# Tuning a minibinder against a bacterial DUF1349 protein

The target is a bacterial DUF1349 domain-containing protein, or possibly one domain of it, and the binder has 75 residues.

Target sequence: MNEPARWSLEDALVIRTDAETDFWQRTHYGFRADNGHFLSAEWTGDFTMETRVRFAPVHQYDQAGLMVRFSEDEWLKASVEFEPEGPARLGAVVTRGGYSDWSTQDFPREQREIELRVRREHATFIVEWRSVWAEWTQLRVAPLQGGAVARVGVYACSPKGEGLEARFENLRIA

Starting design: QIARIEFPSLPPNEAEPLERFDKVERFFLQAFLGVADEDITPEGYTVLGESEPTVEDDPKSGRPLYTKSILLRLN

The predicted pose of the binder on its target:
């Protein structure tokens, strides 16, 4: 979905984001965007999806991570979002019925690597994270109303300017 | 377990569409099977169906959207 102008897939998937790309529905900011970069497969039923993300952000809100999508109005994304003045925002956005709900926590601004995991158990989605070689920590639990088949995969966005480089390693979906 | 791979749109250059589909297919096979690229084997999955590539305009971007679908059963 919305292939970036620059990507490569040799040893790992590398994406360089296009400018003014985002996934967001209404809440607080009043706008809708559904033009982020999303490389996905359709998956039937429950899953555990995880990847390592290495990222080199440039502009505020630059983000890369995991996405689960049923429609423009029903999806989940999880990432570290860059902030120019302060800690990054590690979080997950859950969009249901066309309204986004964002949960965040501080993440060290200098850290350029994270492992993310999203697990599906029926209509329940569990978002987890870790530093490399650490134990998994729960970040969010949320429901989604989309049925058995979901699009699942990796995403990246640059809501302001272009140039986030994101590298996805060891993607697993099982 | 059933998975379906949908391929990304192609750049304006038509010369590489098959190579891109193959790379994306192998990327997801690595993810589904939990193995490195060189360790992908046909014993880990069964192709249940495969479409020919199609081209449609993407209503959101205005770019041509090249799609292909492969339906898999993971063994």
């Amino acid at each position: 979905m919305n292939e970036p102008a620059r990507w490569s897939l040799e040893d790992a998937l590398v994406i360089r984001t296009d400018a003014e790309t985002d996934f967001w529905q209404r809440t607080h900011y009043g706008f809708r965007a559904d033009n982020g970069h999303f490389l996905s497969a359709e998956w039937t039923g429950d899953f555990t999806m995880e990847t390592r993300v290495r990222f080199a952000p440039v502009h505020q809100y630059d983000q890369a991570g995991l996405m689960v999508r049923f429609s423009e109005d029903e999806w989940l994304k999880a990432s570290v979002e860059f902030e120019p003045e302060g800690p990054a925002r590690l979080g997950a956005v859950v969009t249901r019925g066309g309204y986004s709900d964002w949960s965040t926590q501080d993440f060290p601004r200098e850290q350029r690597e994270i492992e993310l995991r999203v697990r599906r158990e029926h209509a329940t989605f569990i978002v987890e994270w870790r530093s490399v070689w650490a134990e998994w920590t729960q970040l969010r639990v949320a429901p989604l109303q989309g049925g058995a088949v979901a699009r699942v995969g990796v995403y990246a966005c640059s809501p302001k300017g272009e140039g986030l480089e994101a590298r996805f390693e060891n993607l697993r979906i099982a | 377990q059933i998975a379906r791979i949908e391929f990304p749109s192609l750049p304006p250059n038509e010369a590489e569409p098959l190579e891109r589909f193959d790379k994306v297919e192998r990327f997801f096979l690595q993810a589904f099977l939990g193995v490195a690229d060189e360790d992908i084997t046909p014993e880990g999955y069964t192709v249940l169906g495969e479409s020919e590539p199609t081209v449609e305009d993407d209503p959101k971007s205005g770019r041509p959207l090249y799609t292909k679908s492969i339906l898999l059963r993971l063994n």

Structures and binding changes alike are computed predictions, and no experiment has confirmed them.

The binder's first strand runs alongside a target strand, with Ile2 and Arg4 forming backbone hydrogen bonds to target Thr44 and Glu42. Its first helix lays Phe27, Phe28, Ala31 and Phe32 across a hydrophobic surface that includes target Leu39, Ala41 and Ile173. Binder Arg20 and Lys23 form salt bridges with target Glu3 and Glu10.

Each round is compared with the baseline, the best design so far. All mutations are in the binder.

## Round 1: p.Phe28Leu

The mutation p.Phe28Leu scores far below the baseline. The helix's Phe28 rests against target Leu39, Ser40, Ala41 and Ile173, and with leucine the complex cannot be modelled reliably. Leucine is also hydrophobic, but probably too small to replace the broad ring.

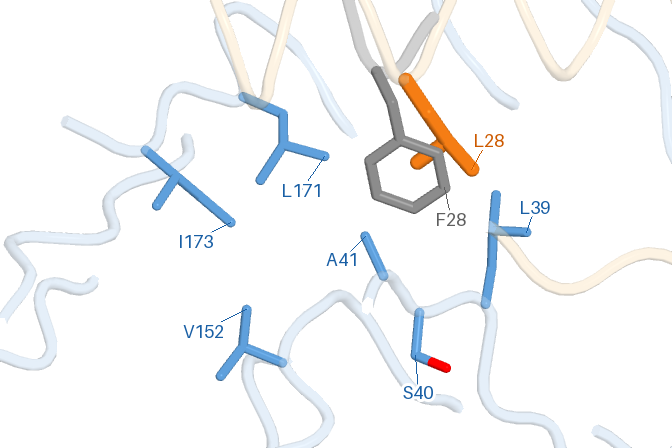
The site of p.Phe28Leu near target Leu39, Ala41 and Ile173, with the old side chain gray, the new one orange and target residues blue. The close-ups each come from a single predicted structure, whose polar contacts are dashed; a bond that most other predictions lack is treated as absent in the text.

## Round 2: p.Arg4Met + p.Leu10Asn

Together, p.Arg4Met + p.Leu10Asn score far above the baseline and are carried forward. Met4 keeps the backbone pairing and packing with target Glu42 but gives up the salt bridge. In the following loop, Leu10 only grazes target Glu3, whereas Asn10 hydrogen-bonds to it through its backbone.

Binder Phe7 and Val24 also settle against target Leu39, while Pro8 eases away from Glu3. This round alone cannot divide the credit.

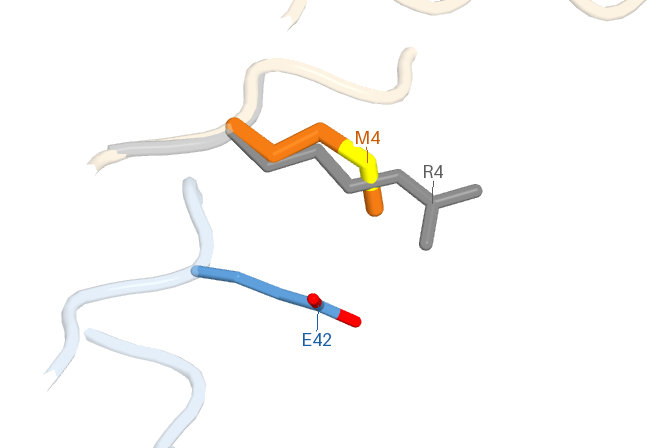
The p.Arg4Met mutation beside target Glu42.

## Round 3: p.Arg20Met

On the helix, p.Arg20Met is predicted to be deleterious. Methionine still lies against target Trp7, as arginine does, but cannot form the salt bridge to target Glu3. The charged tip therefore seems to contribute something that packing cannot supply.

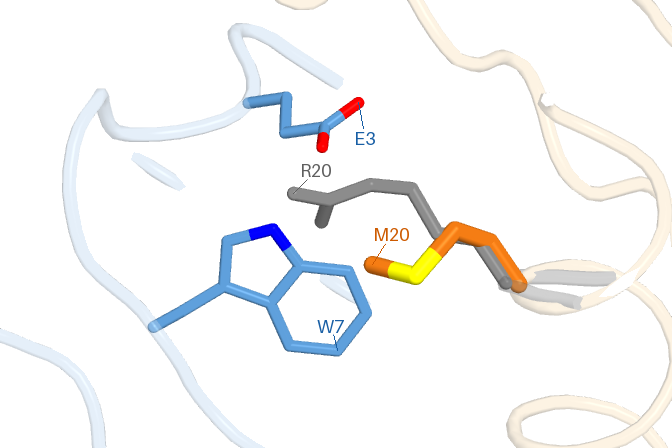
The p.Arg20Met mutation with target Glu3 and Trp7.

## Round 4: p.Pro11His + p.Phe28Met

The pair p.Pro11His + p.Phe28Met scores far below the baseline. In the loop, His11 reaches further than proline, touching target Glu3 and Ala5 and hydrogen-bonding to the Ala5 backbone. Binder Lys60 also gains a salt bridge to target Asp34.

Met28, however, only brushes the surface that phenylalanine covers, and the binder loses both Phe7's contact with target Leu39 and Ile2's bond to target Thr44. Given round 1, the missing ring is the likelier cause.

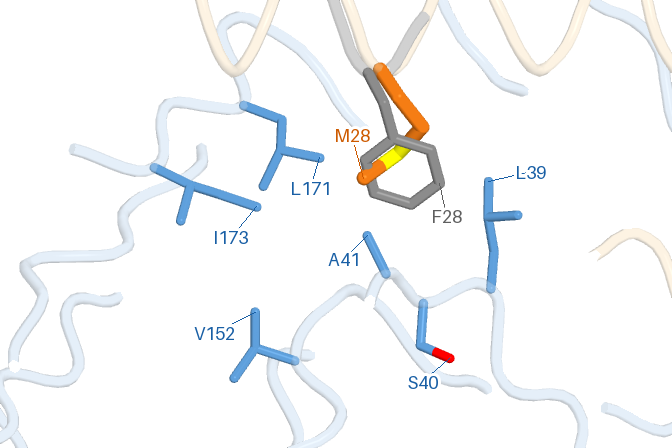
The p.Phe28Met mutation among target Leu39, Ser40, Ala41 and Ile173.

## Round 5: p.Val24Ala

A strongly deleterious effect is predicted for p.Val24Ala. Val24, a helical turn from Phe28, packs against target Leu39, and the alanine variant has no dependable binding pose. Trimming the side chain plausibly leaves a gap in the hydrophobic interface.

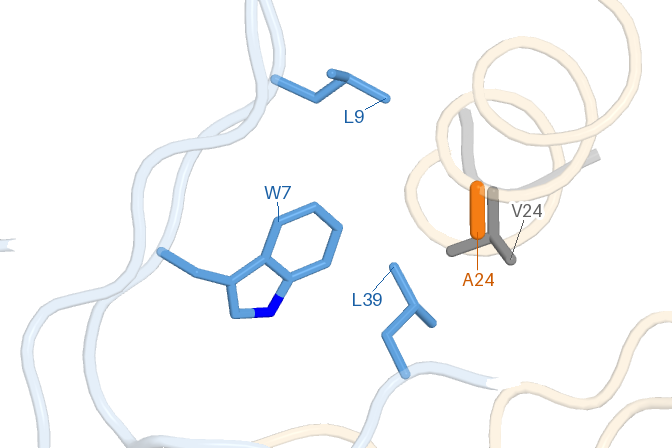
The p.Val24Ala mutation near target Trp7, Leu9 and Leu39.

## Round 6: p.Glu6Lys + p.Leu74Tyr

Combining p.Glu6Lys + p.Leu74Tyr scores far below the baseline. Lys6 turns a like-charge encounter with target Glu42 into a salt bridge, which looks attractive. But on the fourth strand, Tyr74 fails to keep leucine's contact with target Trp43. Binder Ile2 and Ser9 also lose their hydrogen bonds to target Thr44 and Glu3. Either mutation could be responsible.

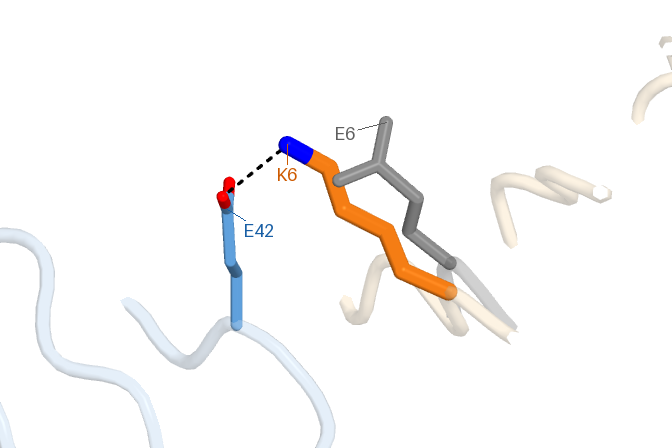
The p.Glu6Lys mutation next to target Glu42.

## Round 7: p.Pro8Ser

The change p.Pro8Ser is predicted to be beneficial and joins the baseline. Both residues make only glancing contact with target Glu3, so direct contacts do not explain the gain. Removing proline's constraint may let the first strand relax, and binder Glu6 is indeed no longer close to target Glu42.

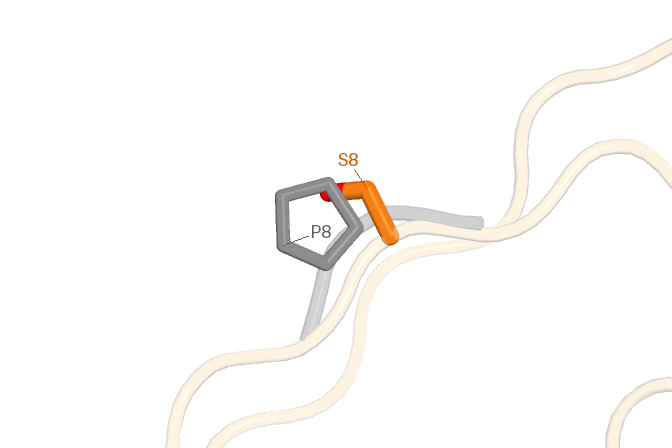
The p.Pro8Ser mutation, with no target residue near enough to draw.

## Round 8: p.Phe28Ser + p.Ala31Tyr

With p.Phe28Ser + p.Ala31Tyr, the design scores far below the baseline. No trustworthy pose emerges. Serine removes the hydrophobic ring at position 28. Tyrosine adds bulk where Ala31 sits against target Leu171 and Ile173, pairing with the Ile173 backbone. Crowding is possible, but the loss of Phe28 could suffice.

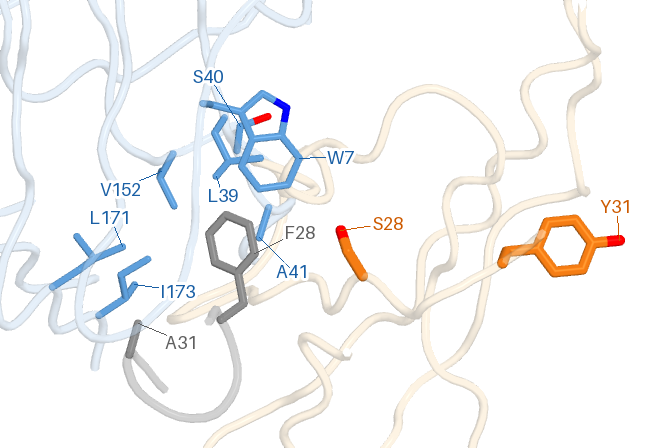
The p.Phe28Ser + p.Ala31Tyr variant laid onto the earlier pose, near target Leu39, Ala41, Leu171 and Ile173.

## Round 9: p.Arg20Ser + p.Val24Leu

The prediction for p.Arg20Ser + p.Val24Leu is strongly deleterious. Ser20 reduces the salt bridge with target Glu3 to a hydrogen bond and leaves target Trp7, which Leu24 now touches along with Leu39.

The binder shifts: its helix picks up contacts, while its first strand loses those to target Trp7, Trp43 and Thr44 made by Phe7, Ala3 and Ile2. The larger leucine may push it out of place, although weakening position 20 is a suspect too.

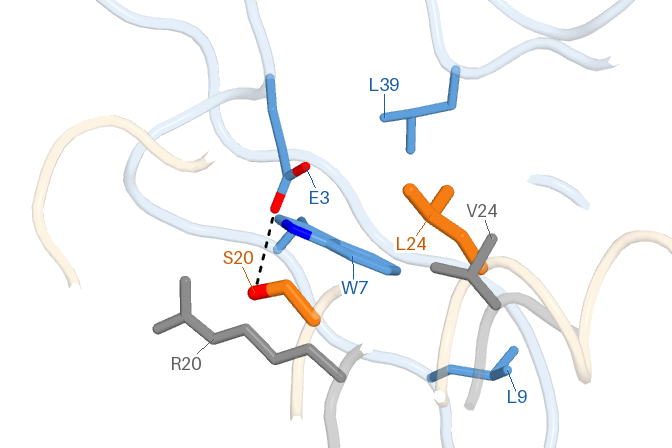
The p.Arg20Ser + p.Val24Leu mutations with target Glu3, Trp7, Leu9 and Leu39.

## Round 10: p.Gln1Arg + p.Ala3Val

At the N-terminus, p.Gln1Arg + p.Ala3Val score far below the baseline. Both new residues still touch target Trp43, and binder Glu6 even gains a salt bridge to target Arg151. Yet binder Ile2 loses its bond to target Thr44, and Phe7 leaves target Trp7. Extra bulk on either side of Ile2 may pry the paired strands apart.

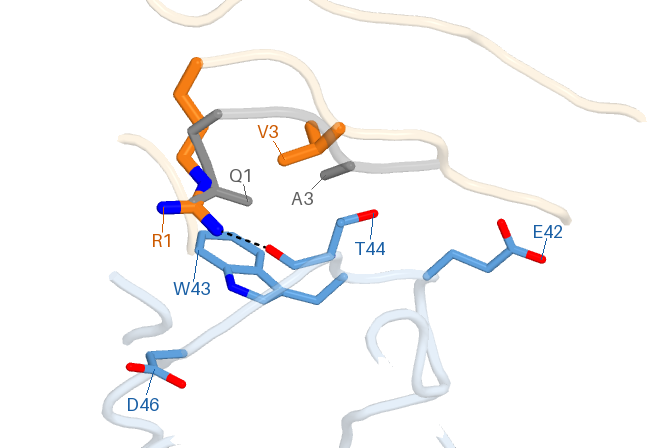
The p.Gln1Arg + p.Ala3Val mutations beside target Glu42, Trp43, Thr44 and Asp46.

## Round 11: p.Met4Arg

The reversion p.Met4Arg is predicted to be neutral, so Met4 stays. Arginine restores the salt bridge to target Glu42 and keeps the same backbone pairing. That bridge apparently adds little, which suggests that Asn10 supplied most of the gain in round 2.

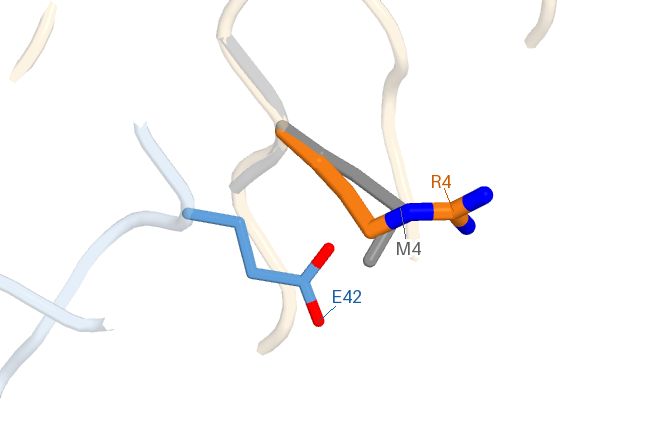
The p.Met4Arg mutation beside target Glu42.

## Round 12: p.Lys23Met + p.Phe27Gln

The helix mutations p.Lys23Met + p.Phe27Gln score far below the baseline. The model finds no convincing placement for this variant. Methionine removes the charge that pairs with target Glu10, and polar glutamine replaces a ring nestled among target Leu9, Leu13, Leu39 and Leu171. Both losses could matter.

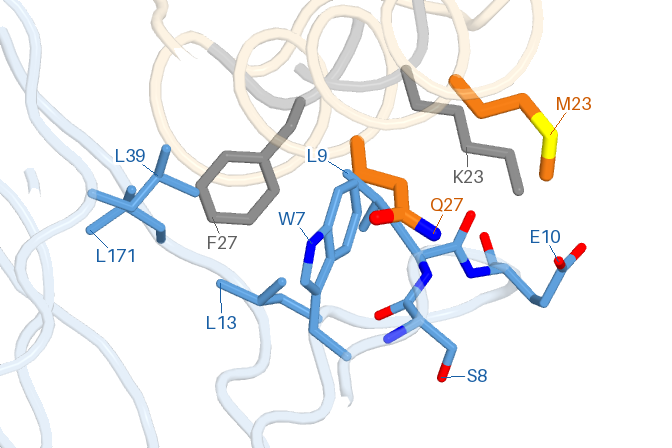
The p.Lys23Met + p.Phe27Gln variant laid onto the earlier pose, near target Leu9, Glu10, Leu13, Leu39 and Leu171.

## Round 13: p.Leu72Val

On the fourth strand, p.Leu72Val is predicted to be strongly deleterious. Neither residue consistently touches the target. Still, binder Ile2 loses its bond to target Thr44, while Glu6 turns to target Arg151, as in round 10. The effect is presumably indirect, perhaps through how the binder's own packing holds its first strand.

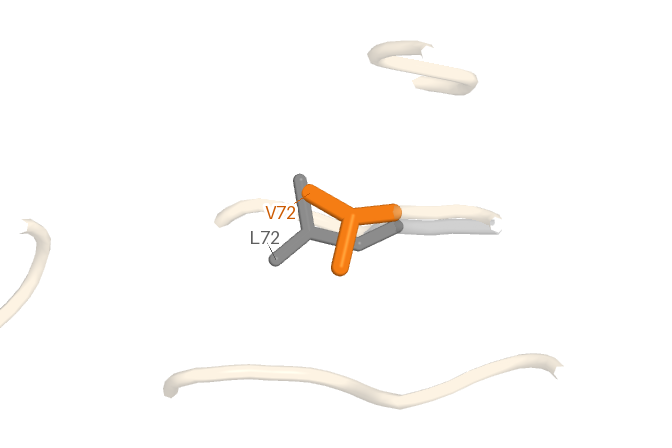
The p.Leu72Val mutation, with no target residue close enough to show.

## Round 14: p.Glu6Asp + p.Pro17Ala

The combination p.Glu6Asp + p.Pro17Ala scores above the baseline and replaces it. The contacts offer no explanation. Glu6 skims target Ser40, whereas Asp6 lies near the like-charged target Glu42, and binder Phe7 leaves target Trp7. Position 17 has no lasting target contact in either form. Alanine may suit the helix better than proline, but neither mutation is tested alone.

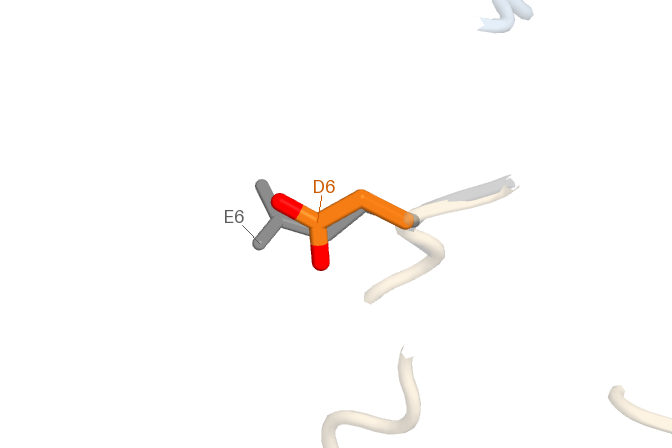
The p.Glu6Asp mutation, with no target residue within drawing range.

## Round 15: p.Lys23Pro

Introducing p.Lys23Pro scores below the baseline. Proline still touches target Leu9 but loses the salt bridge to target Glu10. Binder Val24 also leaves target Leu39, although Phe7 regains target Trp7. Since proline tends to distort helices, the cost may reflect shape as well as charge.

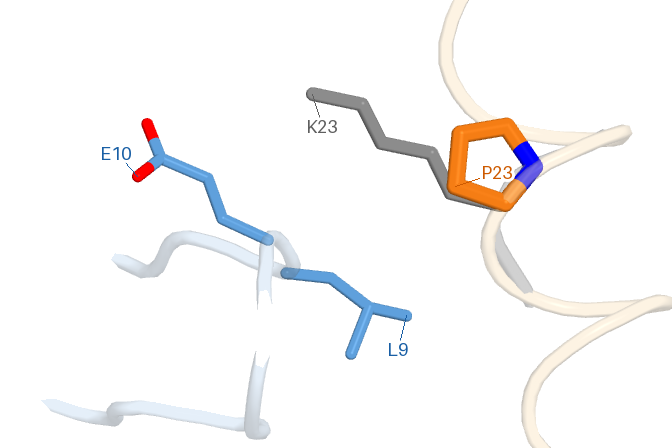
The p.Lys23Pro mutation with target Leu9 and Glu10.

## Round 16: p.Arg20Val + p.Phe32Trp

The pair p.Arg20Val + p.Phe32Trp is predicted to be strongly deleterious. Val20 keeps contact with target Trp7 but loses the Glu3 salt bridge. Trp32 meets the same target residues as phenylalanine, namely Ala41, Trp43 and Ile173, yet binder Ile2 loses its bond to target Thr44. The bigger ring may displace the neighbouring strand, adding to a penalty like that in round 3.

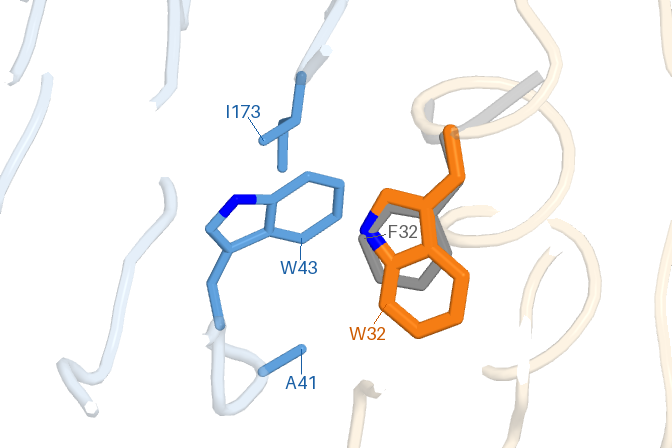
The p.Phe32Trp mutation against target Ala41, Trp43 and Ile173.

## The resulting design

The best design comes from round 14 and carries p.Arg4Met + p.Glu6Asp + p.Pro8Ser + p.Leu10Asn + p.Pro17Ala. It scores far above the start, and its interface is predicted with confidence.

Final design: QIAMIDFSSNPPNEAEALERFDKVERFFLQAFLGVADEDITPEGYTVLGESEPTVEDDPKSGRPLYTKSILLRLN

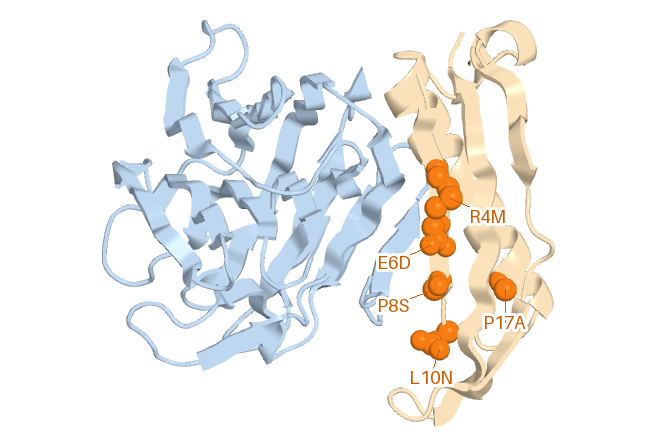
The whole final complex, with the target pale blue, the binder pale orange and side chains that differ from the start as orange spheres.

## What this target wants

The predictions favor a closely fitted hydrophobic helix over target Leu39, Ala41, Leu171 and Ile173. The clearest evidence is for phenylalanine at binder position 28 and valine at 24. Phe27, Ala31 and Phe32 also look worth keeping, though they change only in pairs. At the edge of this patch, binder Arg20 and Lys23 are favored opposite target Glu3 and Glu10.

The predictions also favor intact strand pairing with target Glu42 and Thr44, since every variant seen to lose binder Ile2's backbone bond scores far lower. Binder position 4 accepts methionine or arginine, while serine is favored at 8 and probably asparagine at 10.

The changes to avoid, by these predictions, are shrinking the helix's hydrophobic side chains, removing its positive charges and shortening binder Leu72. Added bulk near target Trp43 is also suspect, and a new salt bridge does not guarantee a better design.